# Interface variants of a minibinder against a ChrB C-terminal domain-containing protein

A tryptophan marks one edge of the site considered here, a helical, largely nonpolar surface on a bacterial ChrB C-terminal domain-containing protein. An 87-residue minibinder faces it mainly through its third and fourth helices. All structures and outcomes below are computed predictions, and no binding has been measured.

Target sequence: MKWITREHGNVDRVACPWFIKKFIDPAAEFIFVPRDEVLTKAKELNAKSYDAKGADFSHGETPEGEVCTFITLMKKHNLWGKDPALDLIAKIVSTADVDDERSAYHEPEGIGLNAIAHGFATMTKDDHQKLDWEFPLYDALYEWAKEKVKRTGE

Starting binder sequence: SNYSEKELKKLADKLVDEAKGDEDKIDAALSDFNDDDLSAFIAAIMKVAKKYLKAGDNKRAALVLLLGVFVMLIGAERRKRRKAASQ

Folding the sequences together gives this model.
């Protein structure tokens, strides 16, 4: 399936593709367009839209604050609360993506993830290279999260 | 910074191999680092990661980047403790 968002991605627009490809749609094709073209191109291409104003999946609100699109994707696909390691990743991503004063989550690792994502914005030539280079990071973070929740869950 | 870029790149590779993602071992290895040293180390880590990504060594690049996440965390926690101690 085709998935579309705004070009020049930040934390959420890389993390969401990783989640979608790994857990939702292994055949996912990711498309990046200018901000004002997302919804029009989504209709033209029969694509699902994410992390843009009016998109099929966007930031959410909870009583504790704002959550990122990664979390709303998990909830809509019935994965939230099912995998403690993935929940931890989602909270870290949400911390990195949402301003601290509005955020529902404040995981310490989000600081590092935000800084690394900013570095990739300057290191890469386009959004597709950004995915190619950051997906291994998210794979490693997920393996780390599995070990962390195993130790703390015991 | 009290460390050269070459020394910091070598340290990044060494810590990936020796600390194996152990946050306490990383923190101990950086016990003498001030904030300028930590900032220089993060810059060196990003350059090492870029080298491995360009070479197609994605596994090594991911380990170096994970080290970067933990170095950032260590720096943030040290600054928070200093701020709390000054109040």
């Amino acid at each position: 399936m085709k998935w579309i968002t705004r070009e020049h991605g930040n934390v959420d627009r890389v993390a969401c593709p990783w989640f979608i490809k790994k857990f939702i749609d292994p055949a996912a094709e990711f498309i990046f367009v200018p901000r004002d073209e997302v919804l029009t191109k989504a209709k033209e291409l029969n694509a699902k839209s994410y992390d843009a104003k009016g998109a099929d999946f966007s930031h959410g609100e909870t009583p504790e604050g704002e959550v990122c699109t990664f979390i709303t994707l998990m909830k809509k696909h019935n994965l939230w609360g099912k995998d403690p390691a993935l929940d931890l990743i989602a909270k870290i991503v949400s911390t990195a993506d949402v301003d601290d004063e509005r955020s529902a989550y404040h995981e310490p690792e989000g600081i590092g993830l935000n800084a690394i994502a900013h570095g990739f914005a300057t290191m890469t030539k386009d959004d597709h290279q950004k995915l190619d280079w950051e997906f291994p990071l998210y794979d490693a973070l997920y393996e780390w999260a599995k070990e962390k929740v195993k130790r703390t869950g015991e | 910074s009290n460390y050269s870029e070459k020394e910091l790149k070598k340290l990044a590779d060494k810590l990936v191999d020796e600390a194996k993602g152990d946050e306490d071992k990383i923190d101990a290895a950086l016990s003498d680092f001030n904030d300028d040293d930590l900032s220089a180390f993060i810059a060196a880590i990003m350059k090492v990661a870029k080298k491995y990504l360009k070479a197609g060594d994605n596994k090594r690049a991911a380990l170096v980047l994970l080290l970067g996440v933990f170095v950032m965390l260590i720096g943030a926690e040290r600054r928070k403790r200093r701020k709390a101690a000054s109040q």

Each variant is built from and compared with the incumbent, the best design up to that point.

## The target's aromatic residues

F70G removes the binder ring that rests against target Trp144. Predicted affinity declines, and the starting design remains the incumbent. The variant has no reliable modelled placement, but glycine plausibly both sacrifices packing and loosens helix 4.

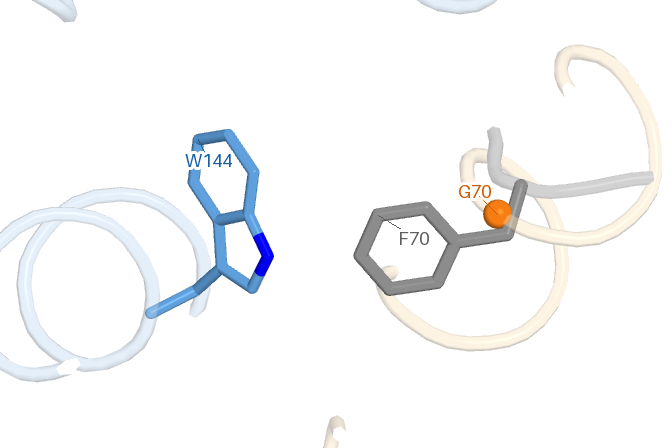
F70G beside target Trp144, with the old side chain gray, the new residue orange and the target blue. Each close-up shows one of several predicted models, with close polar atoms joined by dashes; some don't hold up in repeat predictions, and the text doesn't count them.

L53V and L65Q replace two binder leucines, the first touching target Phe120 and Trp133, the second Phe120 and Leu137. Carrying both, the binder forms a weaker predicted interaction than the incumbent. Its position is uncertain; shorter reach or a polar amide among hydrophobic groups could be responsible.

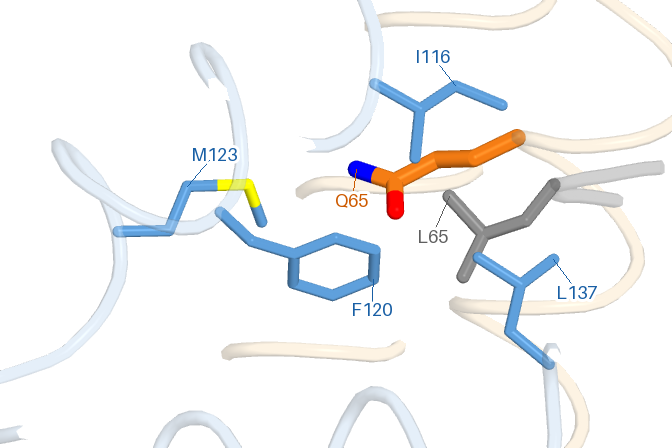
L65Q with target Ile116, Phe120, Met123 and Leu137.

## Around the target's prolines

N58K replaces a binder asparagine that lies against target Pro136. The variant is predicted to outperform the incumbent and takes its place. Lysine keeps the proline contact and adds a salt bridge to target Asp132, the likely source of the gain.

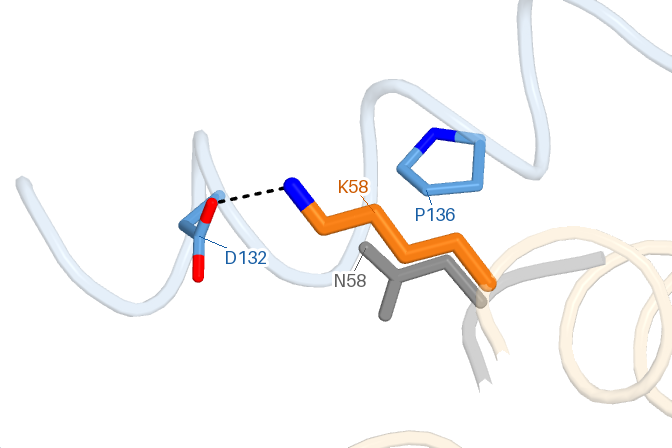
N58K with target Asp132 and Pro136.

K58I puts isoleucine in place of this lysine, the partner of target Asp132 and Pro136. Computed affinity falls sharply. No dependable complex emerges, but an uncharged side chain cannot keep the salt bridge.

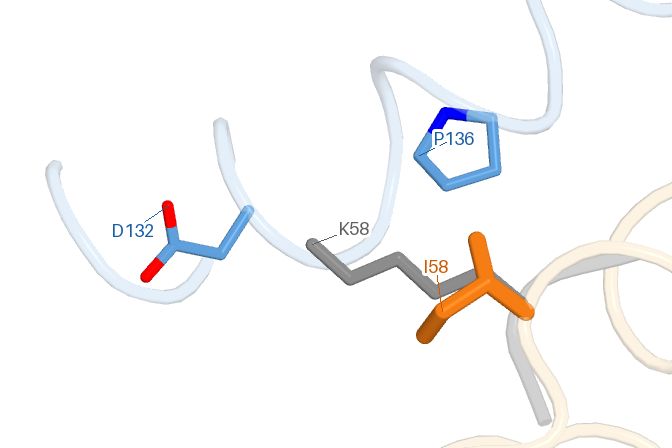
K58I with target Asp132 and Pro136.

K58V exchanges the same bridging lysine for valine. The modelled interaction is far weaker than the incumbent's, so Lys58 stays. Placement is again unresolved, and both results suggest that nonpolar bulk cannot substitute for reach and positive charge.

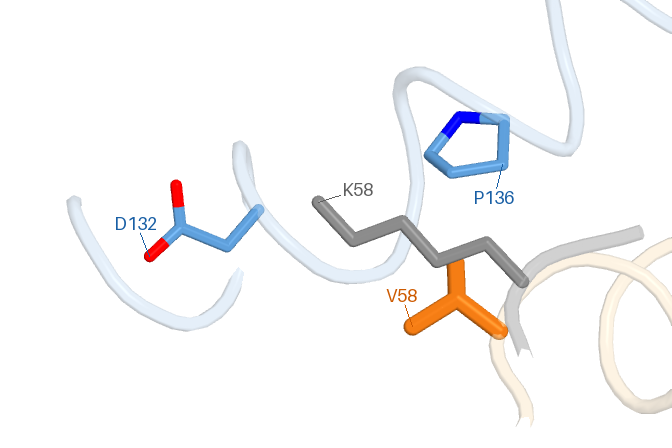
K58V with target Asp132 and Pro136.

L73I moves the branch point of a binder side chain touching target Pro108. This variant underperforms the incumbent in the prediction. Isoleucine meets target Glu109 instead, while binder Glu23 no longer sits near that like charge. Branching close to the backbone may suit this helical position poorly.

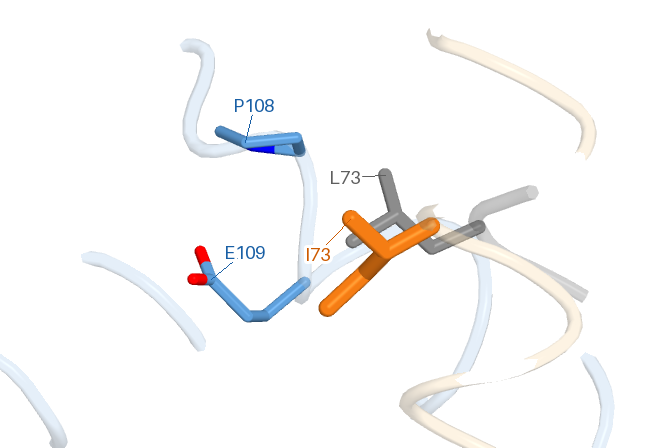
L73I with target Pro108 and Glu109.

A62L enlarges the binder alanine that contacts target Pro136. Predicted affinity drops steeply, and the change is discarded. Without a trustworthy structure, the tentative explanation is that leucine needs more room than this close approach allows.

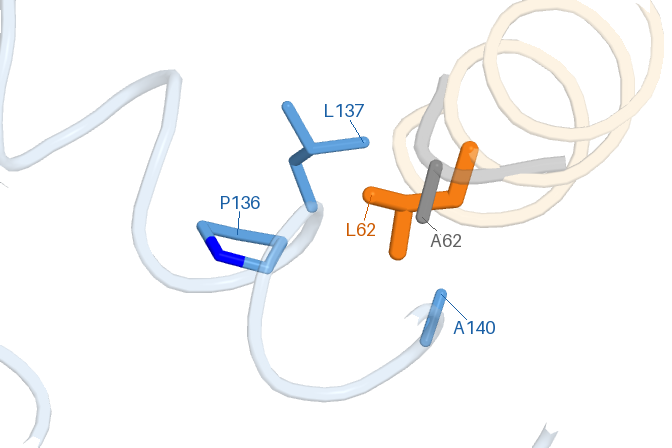
A62L with target Pro136, Leu137 and Ala140.

## The central face of binder helix 4

L65A shortens the binder leucine lying against target Phe120 and Leu137. The binder now forms a far stronger predicted interaction and becomes the incumbent. Alanine retains both contacts, binder Leu66 gains target Leu137 and Ala140, and binder Val69 gains target Leu113. In this background, a smaller residue apparently lets the helix settle more fully onto the site.

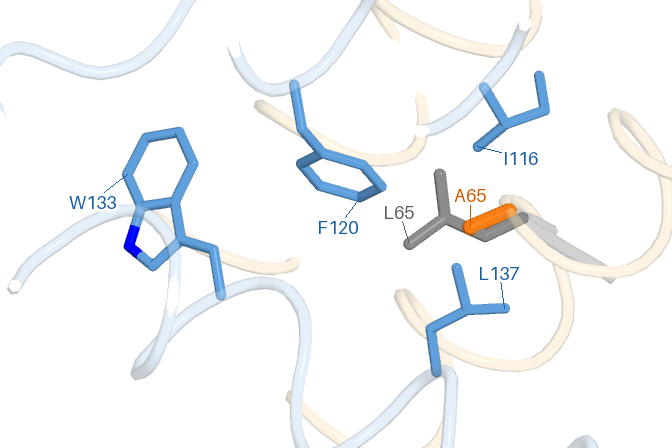
L65A with target Ile116, Phe120, Trp133 and Leu137.

M72E introduces an acid where a binder methionine touches target Gly112 and Ala115. The variant is computed to outperform the incumbent and is carried forward. Glutamate keeps both contacts and adds target Ile111. No salt bridge appears, so the contacts leave any role of the charge unexplained.

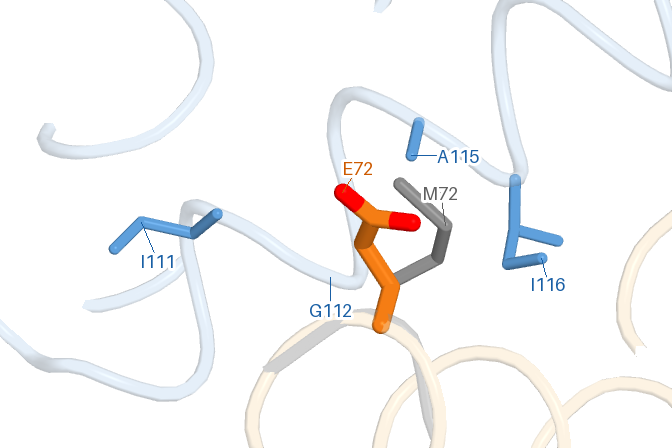
M72E with target Ile111, Gly112, Ala115 and Ile116.

I42V trims a binder residue that grazes target Ile116, while F70H alters the ring against target Trp144. Expected affinity declines, and neither change is kept. Both residues retain their partners, and binder Glu23 gains packing and a hydrogen bond with target Trp144, plus a salt bridge to Arg151. However, binder Leu66 loses target Leu137 and binder Glu72 loses target Gly112, which may outweigh those additions.

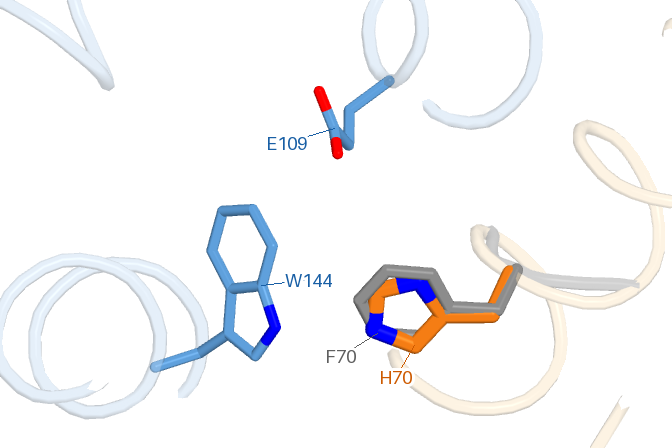
F70H with target Glu109 and Trp144.

G68F adds a large ring at a binder glycine that only brushes target Ile116. The predicted interaction is far weaker than the incumbent's. The ring reaches target Ala115 and Ile116, but binder Met46, Leu66 and Val69 lose target Phe120, Leu137 and Leu113, respectively. It probably props the surfaces apart.

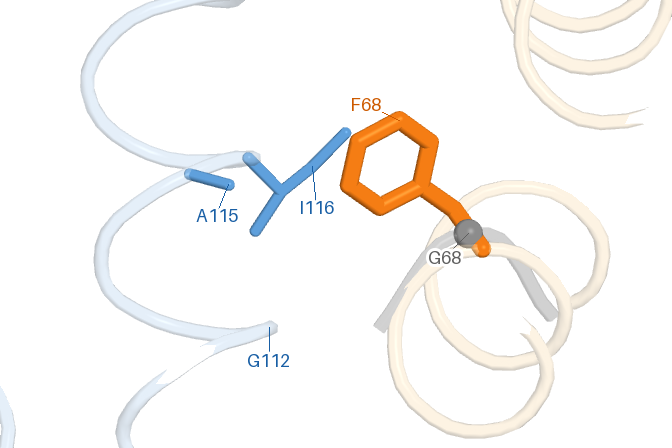
G68F with target Gly112, Ala115 and Ile116.

## Across binder helices 3 and 4

K50V replaces a binder lysine lying along target Met123 and Trp133, and A62G removes the methyl against target Pro136. The pair is predicted to outperform the incumbent, and both changes are adopted. Valine keeps the lysine's partners, while glycine skims target Pro136, Leu137 and Ala140. Binder Leu66 gains target Trp144, although binder Glu72 and Ala76 lose target Gly112 and Ile111, respectively. A better nonpolar match or extra clearance may help, but neither change is isolated.

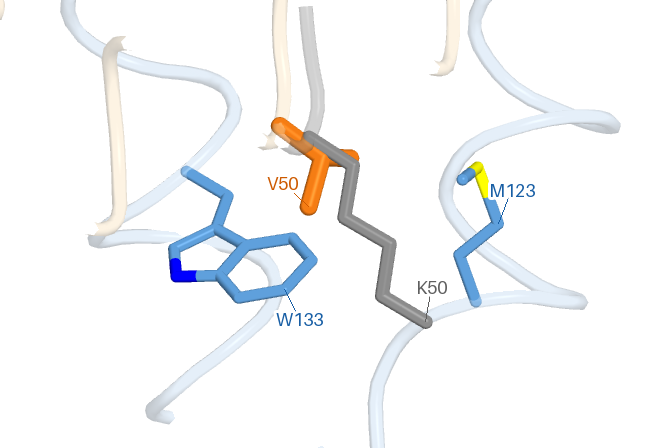
K50V with target Met123 and Trp133.

L73A cuts back the binder leucine now touching target Pro108 and Glu109. Computed affinity holds about steady, and the incumbent stays. Alanine makes only glancing contacts, but binder Glu23 meets target Glu109 and forms a salt bridge with Lys148, and binder Val69 gains target Leu137. These additions may offset the lost packing.

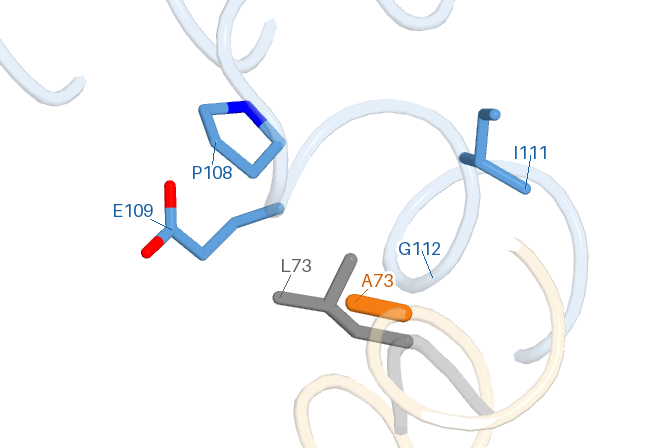
L73A with target Pro108, Glu109, Ile111 and Gly112.

F70H, now alone, again replaces the binder ring against target Trp144. The modelled interaction roughly matches the incumbent's, so phenylalanine remains. Histidine preserves the contact, suggesting that a more polar ring can serve. Binder Glu23 gains salt bridges to target Lys148 and Arg151, while binder Leu66 loses target Leu137. Because the background has changed, the earlier decline cannot simply be assigned to I42V.

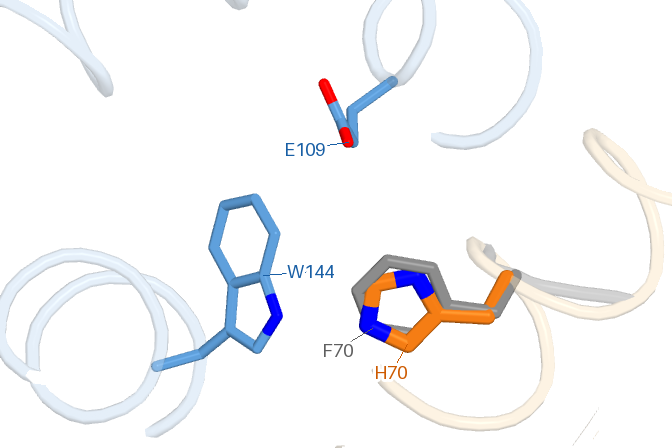
F70H with target Glu109 and Trp144.

A65L restores leucine where the binder's alanine touches target Phe120 and Leu137. The variant is predicted to be about level with the incumbent and is not adopted. Both contacts persist. Binder Val69 and Phe70 gain target Leu137 and Glu109, while binder Val50 and Leu66 lose target Met123 and Leu137, respectively. Alanine's earlier advantage seems to depend on context, perhaps because intervening changes make room for leucine.

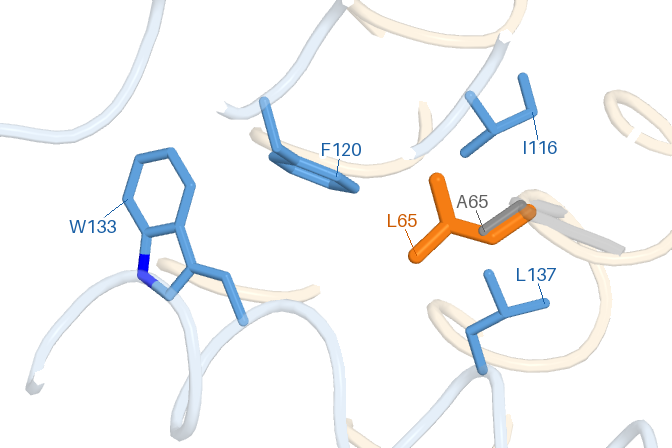
A65L with target Ile116, Phe120, Trp133 and Leu137.

V69L lengthens the binder valine seated against target Gly112, Leu113 and Ile116. Predicted affinity is essentially unchanged, and valine is kept. Leucine trades target Ile116 for Glu109, apparently an even exchange.

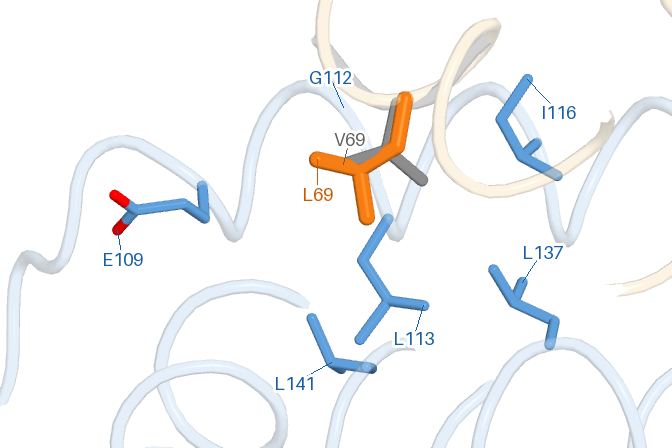
V69L among target residues including Glu109, Gly112, Leu113 and Ile116.

M46L replaces the binder methionine spanning target Ile116, Gly119, Phe120 and Met123. The computed interaction is comparable to that of the incumbent, which stands. Leucine covers the same patch, suggesting that nonpolar bulk matters more than sulfur. Binder Glu72 and Ala76 also regain target Gly112 and Ile111.

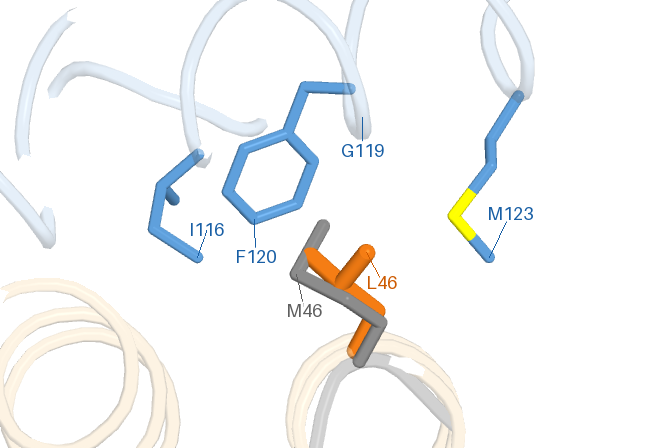
M46L with target Ile116, Gly119, Phe120 and Met123.

## The whole interface

The best design overall carries K50V, N58K, A62G, L65A and M72E. It ranks far above the start in the predictions, and its interface is modelled with confidence.

Final binder sequence: SNYSEKELKKLADKLVDEAKGDEDKIDAALSDFNDDDLSAFIAAIMKVAVKYLKAGDKKRAGLVALLGVFVELIGAERRKRRKAASQ

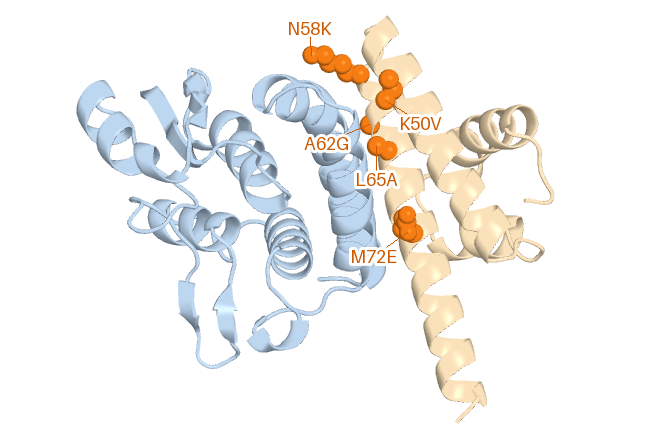
The final complex, with the target pale blue, the binder pale orange and side chains that differ from the start as orange spheres.

The predictions favor a close-fitting nonpolar face with a positive charge at its edge, where binder Lys58 pairs with target Asp132. On binder helix 3, methionine or leucine at position 46 covers the patch around target Phe120, while binder Val50, Leu53 and Lys54 meet target Trp133. On helix 4, Leu66 spans target Leu137, Ala140, Leu141 and Trp144. Binder position 69 accepts valine or leucine, 70 suits a ring, 72 favors glutamate over methionine, and 73 tolerates leucine or alanine.

The predictions also favor small residues at binder positions 62 and 68 and, depending on the background, at 65. They argue against bulk at 62 or 68, branched nonpolar residues at 58, glycine at 70 and isoleucine at 73.